# Mutating a minibinder against a Pyrobaculum CopG family transcriptional regulator

The target is a CopG family transcriptional regulator from Pyrobaculum.

Target sequence: MKRFGISLPKEMADAIDKISRETGATRSEIVAAALQEYLEARRSHAEPEHQCLGVVMAVTDTFSEIGDVIEDNKTHIVAYTHLHVEGRCLTIAVVKGSSDQIEKLTLEVSKRSKLSRYVPLL

Starting binder sequence: NEEKLLKRIKKIMILIFIAQVLLIRKQNGGKIKIKEIKVEREKDDDGRKSKRVTIRFDKDDVEVEMVLFDPQSSN

All structures and binding outcomes here are computed predictions, not measurements.

## M13I+D60N+V67I

After M13I+D60N+V67I, is the binder predicted to hold the target more or less avidly than the parent sequence, the best design so far?

Result: Far less avidly, it seems. In the binder's first helix, M13 lies across target A79, Y80, T81, I92 and V94, while the shorter isoleucine reaches only A79 and V94. Binder I67 keeps its strand pairing with target Y80, but binder R52 loses its hydrogen bond there. Loop position 60 makes no steady contact. Lost packing is a plausible cause, though no mutation is isolated.

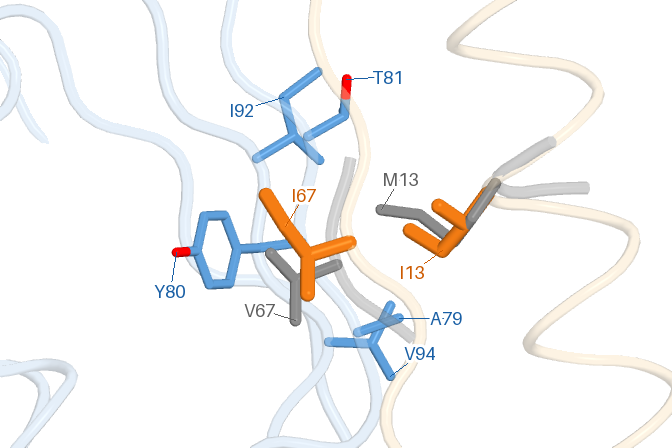
M13I and V67I near target A79, Y80, T81, I92 and V94, with old side chains gray, new ones orange and target residues blue. Only one of the repeated predictions is pictured each time, with dashes for its possible hydrogen bonds; the description keeps to bonds found in a majority of the models.

## K59I

Does predicted binding go down after K59I?

Result: Yes, steeply, and the model cannot place the binder with confidence. Binder loop residue K59 forms a salt bridge with target E86. Isoleucine has no charge to offer, which may explain the loss.

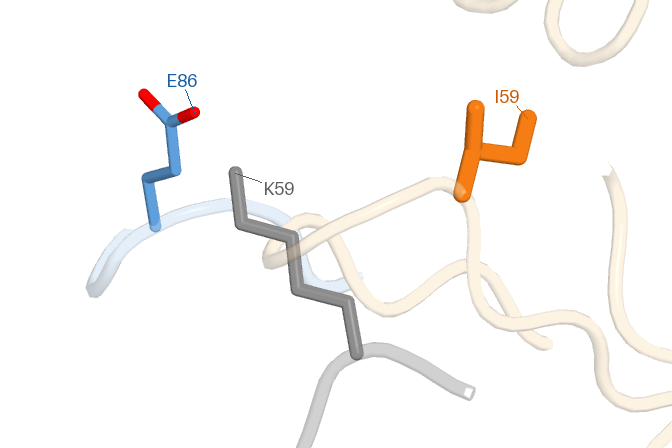
K59I near target E86, with the variant overlaid on the parent's pose.

## K10H+D60P+Q72P

Should we expect K10H+D60P+Q72P to leave binding intact, or change it?

Result: Change it for the better, the model says. Binder K10 has no steady contact, whereas H10 hydrogen bonds from the helix to the backbone of target V78. Binder I9 also gains packing on V78, though some other helix contacts fade. The prolines make no lasting target contact but might stiffen their loops. Credit cannot be divided, and all three mutations enter the parent sequence.

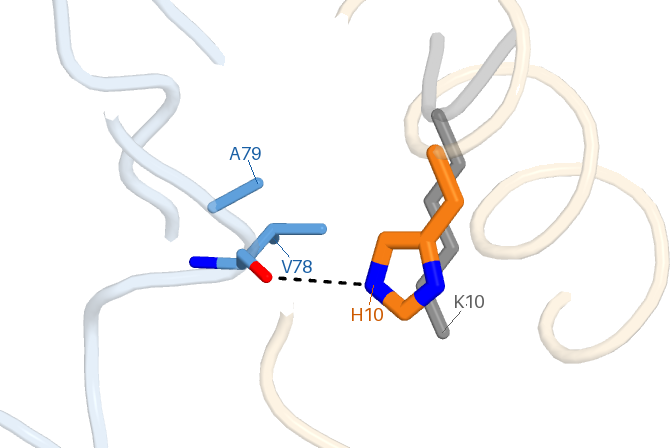
K10H beside target V78 and A79.

## E65K+V67K

True or false: E65K+V67K would outperform the parent sequence in predicted binding.

Result: False, it would fall far short. Both positions lie on the binder's third strand and keep their backbone pairing. K65 loses glutamate's side-chain hydrogen bond to target H82. K67 gains a salt bridge with target E71, but binder R52 lets go of target Y80. A long, charged side chain may fit poorly where valine sat.

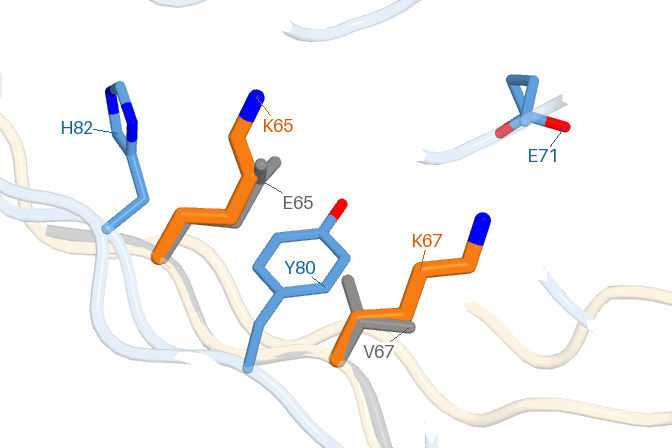
E65K and V67K with target E71, Y80 and H82.

## F17I+R48L

Is the binder predicted to be worse after F17I+R48L?

Result: No, it is about the same. Binder F17 only grazes target T81, so isoleucine has little to lose. On the second strand, binder R48 hydrogen bonds to the backbone of target K74 and I77, while leucine simply rests on K74. The salt bridge from binder E2 to target K96 also goes. These polar contacts appear dispensable, and the parent sequence stays.

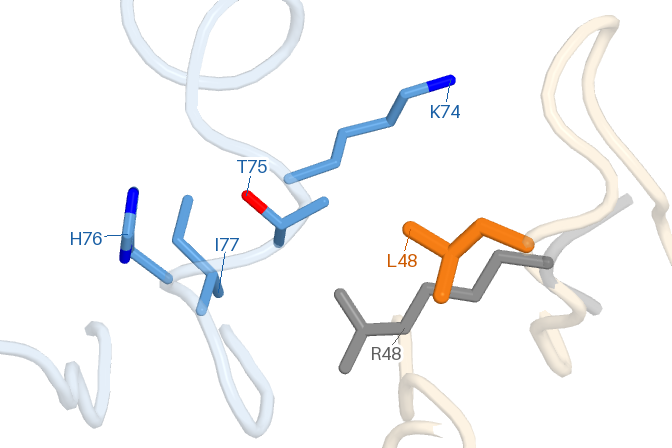
R48L near target K74, T75, H76 and I77.

## L6T+I24V

After L6T+I24V, is the modelled binding more or less avid?

Result: More avid, it seems. Both mutations shrink side chains on the binder's helix. L6 packs against target V78 and K96, while T6 just brushes V78. I24 packs against target L83, which V24 hardly reaches. Binder D61 also loses contacts around target E86 and G87. The contacts do not explain the gain. Both mutations are carried forward.

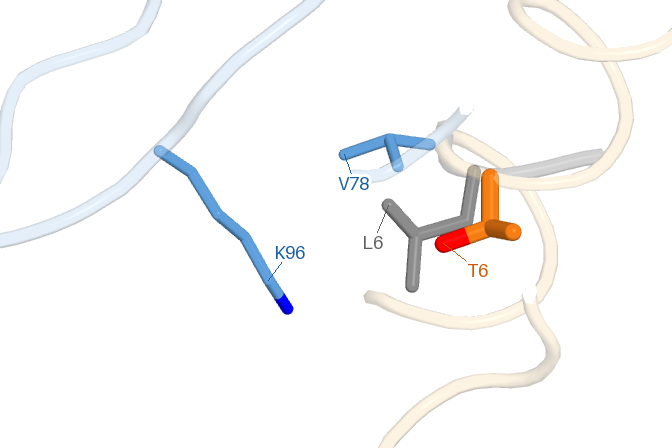
L6T near target V78 and K96.

## E63Y

Does E63Y lower predicted binding?

Result: No, it stays level. On the binder's third strand, tyrosine trades glutamate's hydrogen bond to target H82 for packing on target H84. Backbone pairing with H84 survives and may matter more than either side chain. The mutation is not kept.

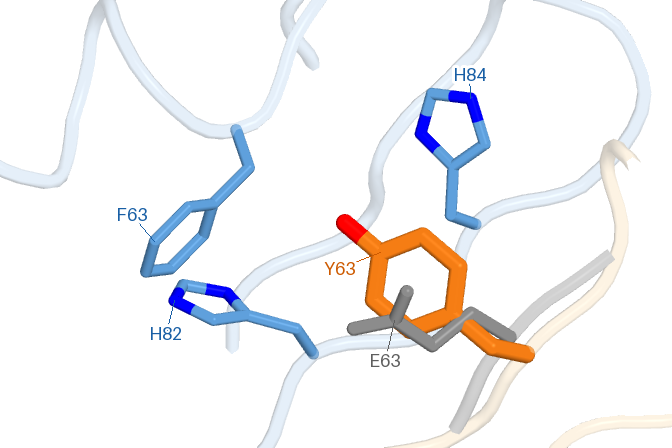
E63Y among target F63, H82 and H84.

## T6L+H10F+V67L

Should we expect T6L+H10F+V67L to preserve binding, or change it?

Result: Change it, much for the worse in the prediction. Binder L6 and F10 both pack on target V78, but phenylalanine cannot make histidine's backbone hydrogen bond. Binder L67 still pairs with target Y80, while binder F69 slips off that ring and I9 off V78. The larger hydrophobic groups may displace their neighbours, though no single mutation can be blamed.

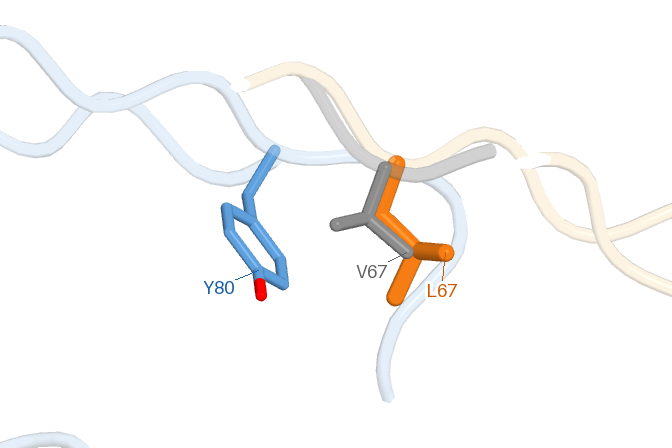
V67L against target Y80.

## D45E

True or false: D45E would beat the parent sequence in predicted binding.

Result: False, the two would roughly tie. This binder loop position has no steady target contact with either acidic residue, so a slightly longer side chain probably changes little. D45 stays.

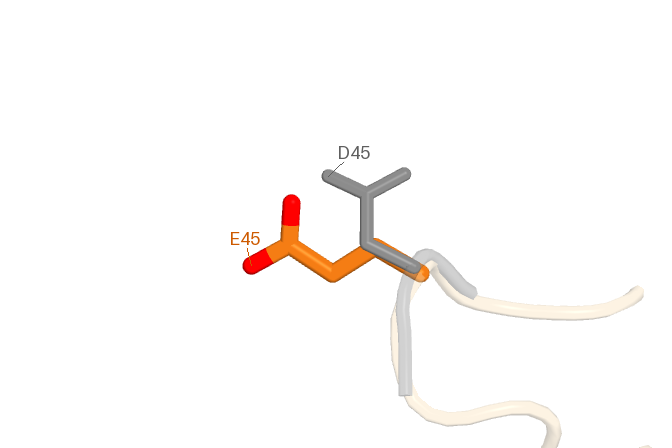
D45E, with no target residue close enough to be drawn.

## I9W+I16E+V67M

Is the binder expected to be worse after I9W+I16E+V67M?

Result: Yes, far worse. Binder I9 fits against target L53, V78 and V94, whereas tryptophan leaves V78 and reaches L121. Binder I16 skims target T81 and I92, while E16 hydrogen bonds to T81, bringing charge near a hydrophobic surface. Binder M67 retains the contacts with target Y80. Bulk, partly buried charge or the loss of valine could each contribute.

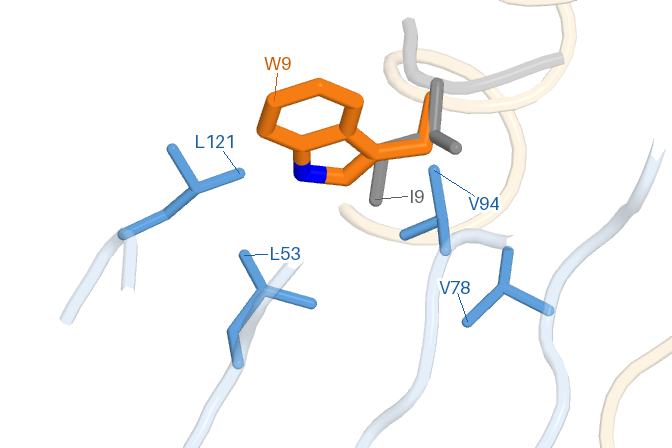
I9W with target L53, V78, V94 and L121.

## R52I+E65Q

After R52I+E65Q, is predicted binding more or less avid?

Result: Apparently neither. Binder Q65 reproduces glutamate's hydrogen bonding and packing with target H82, so the negative charge seems unnecessary. On the binder's second strand, I52 gives up arginine's hydrogen bond to target Y80, suggesting that this bond is expendable too. The parent sequence stands.

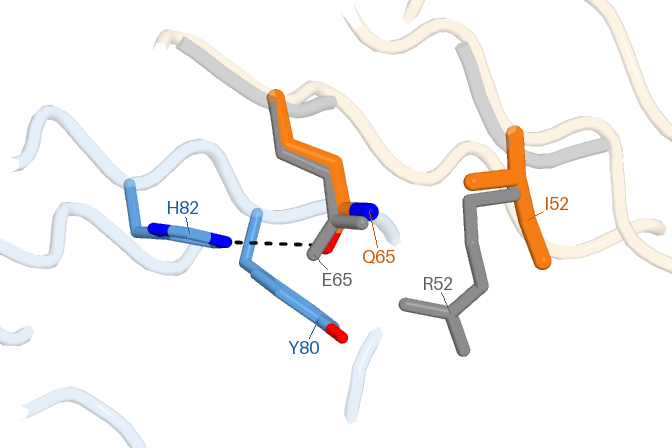
E65Q and R52I near target Y80 and H82.

## F69L

Does modelled binding drop with F69L?

Result: No, it holds steady. Binder F69, on the third strand, packs against target K74, I77, V78 and Y80. Leucine misses I77 but keeps the rest, along with backbone pairing to V78. An aromatic ring appears optional, though F69 is retained.

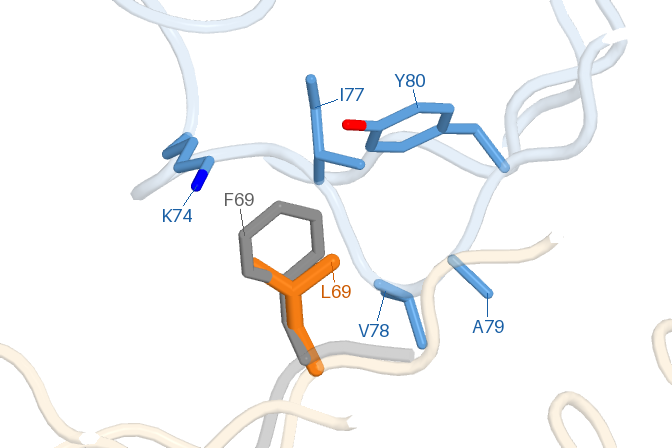
F69L among target K74, I77, V78, A79 and Y80.

## E2A+M13R

Should we expect E2A+M13R to leave binding intact, or alter it?

Result: Alter it, with a large predicted loss and no reliable bound arrangement. Alanine removes binder E2's salt bridge with target K96, but that bridge also vanished harmlessly with F17I+R48L. M13R is thus the likelier culprit, since it puts a charge where methionine covers the largely nonpolar patch around target A79 and I92.

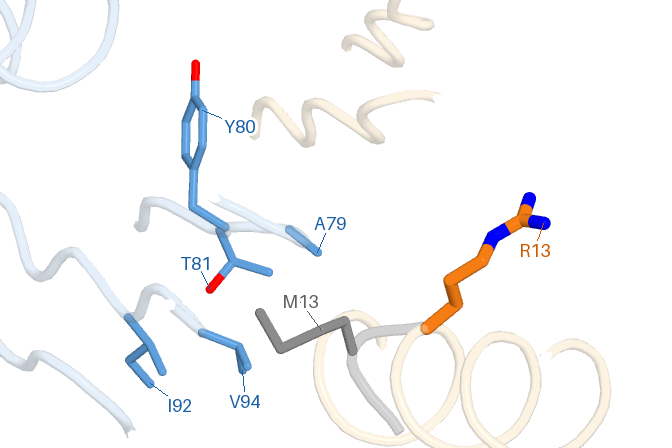
M13R near target A79, Y80, T81, I92 and V94, with the variant overlaid on the parent's pose.

## I9E+R48Y

True or false: I9E+R48Y would bind better than the parent sequence in the model.

Result: False, it would do far worse. Binder E9 loses target L53 and sets a carboxylate against target V78 and V94. Binder Y48 exchanges arginine's hydrogen bonds for packing on target K74 and T75. Since position 48 accepted leucine earlier, the charge on a hydrophobic patch is the more probable cause.

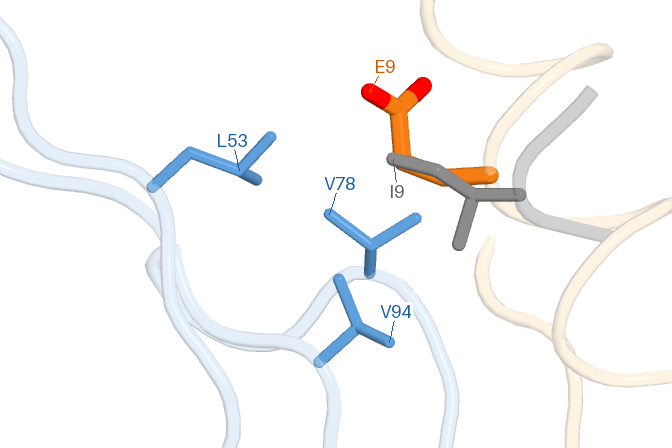
I9E facing target L53, V78 and V94.

## V67I

Is the binder predicted to be worse after V67I alone?

Result: Yes, it is worse. Binder I67 still pairs with and packs on target Y80, while binder R52 loses its hydrogen bond to that residue. R52I+E65Q tolerated the same loss, so that bond is an unlikely explanation by itself. The site may simply have little room for anything larger than valine.

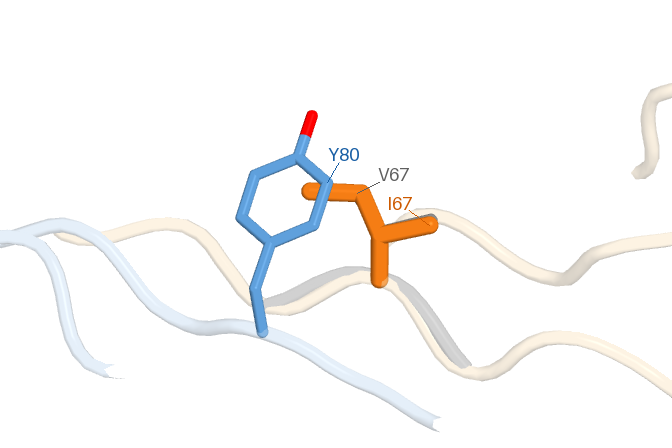
V67I against target Y80.

## L68F+F69W

After L68F+F69W, is the computed binding more or less avid?

Result: Less avid, it seems. Binder L68 lightly touches target V78 and A79, whereas F68 packs on A79. Binder W69 keeps its backbone pairing with target V78 but no longer packs against it. The enlarged side chains may crowd this end of the strand, although their effects cannot be separated.

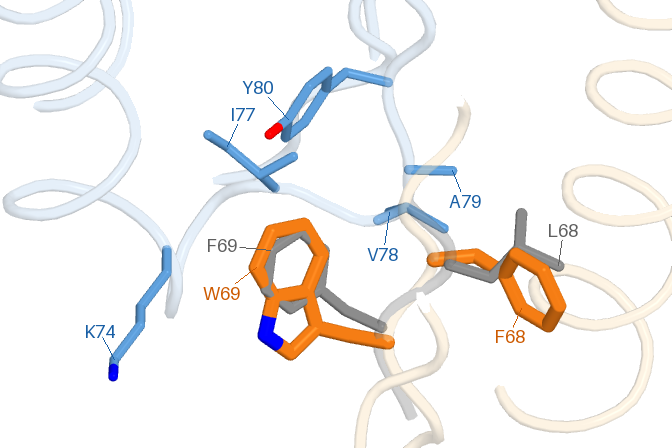
L68F and F69W near target K74, I77, V78, A79 and Y80.

## R48V+E63D+E65K

Does predicted binding fall after R48V+E63D+E65K?

Result: No, it stays about level. Binder V48 only skims target K74 and T75. Binder D63 and K65 lose their side-chain hydrogen bonds to target H82 but keep backbone pairing with H84 and H82, respectively. Because E65K is tolerated here, V67K becomes the main suspect in the earlier lysine design. None of these mutations is kept.

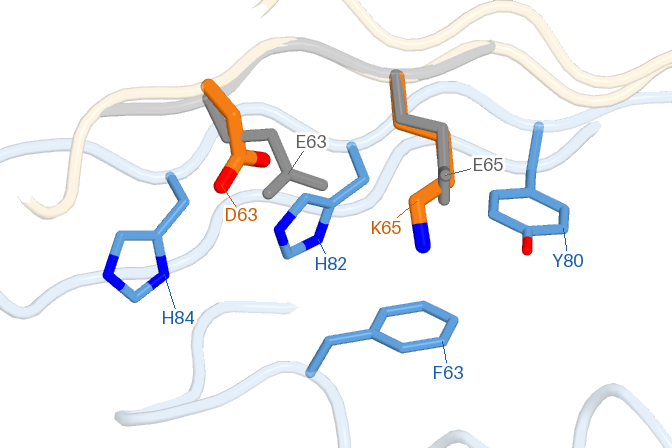
E63D and E65K near target F63, Y80, H82 and H84.

## N28Y

Should we expect N28Y to leave binding intact, or change it?

Result: Change it for the better, according to the prediction. N28, on the binder's helix, has no steady target contact. The longer tyrosine reaches target loop residue E86 and hydrogen bonds to it. That added bond is a likely source of the gain, and the mutation is kept.

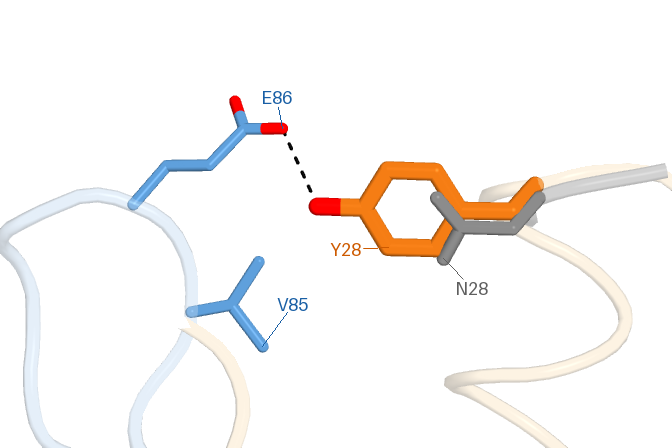
N28Y near target V85 and E86.

## What the predictions favor

The best design carries L6T+K10H+I24V+N28Y+D60P+Q72P. It is predicted to bind far better than the starting sequence, with a confidently modelled interface.

Final binder sequence: NEEKLTKRIHKIMILIFIAQVLLVRKQYGGKIKIKEIKVEREKDDDGRKSKRVTIRFDKPDVEVEMVLFDPPSSN

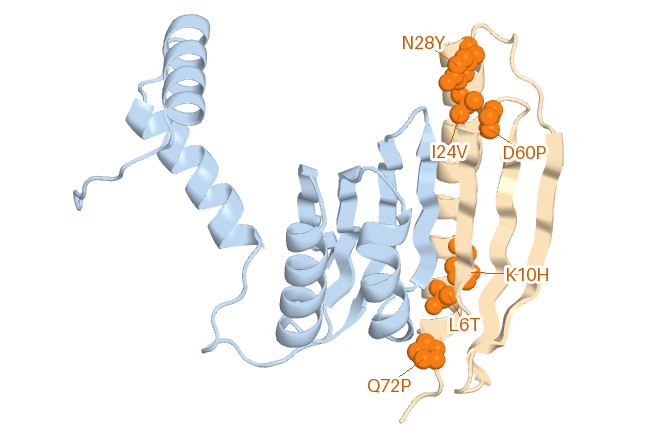
The whole final complex, with the target pale blue, the binder pale orange and side chains that differ from the start as orange spheres.

The predictions favor a binder strand that pairs with the target's backbone at V78, Y80, H82 and H84. Side chains at binder positions 63 and 65 can vary, as can those at 48 and 52 on the second strand. Position 67, facing target Y80, favors compact valine: every design replacing it fares worse, although only isoleucine is tested alone. Position 69 accepts phenylalanine or leucine, while enlarging 68 and 69 together is unfavorable.

On the binder's helix, the predictions favor hydrophobic I9 and M13 covering target L53, V78, A79, I92 and V94. Designs that put charge at either position, tryptophan at 9 or isoleucine at 13 all fare far worse, though each includes other mutations. The smaller T6 and V24 are favored as a pair.

Around this core, the favored polar residues are binder H10, bonding to the backbone of target V78, and binder Y28, reaching target E86. Binder K59 is also worth keeping near E86, even though its salt bridge is not a steady contact in the final model. Above all, the predictions favor keeping charge off the hydrophobic patch and extra bulk away from position 67.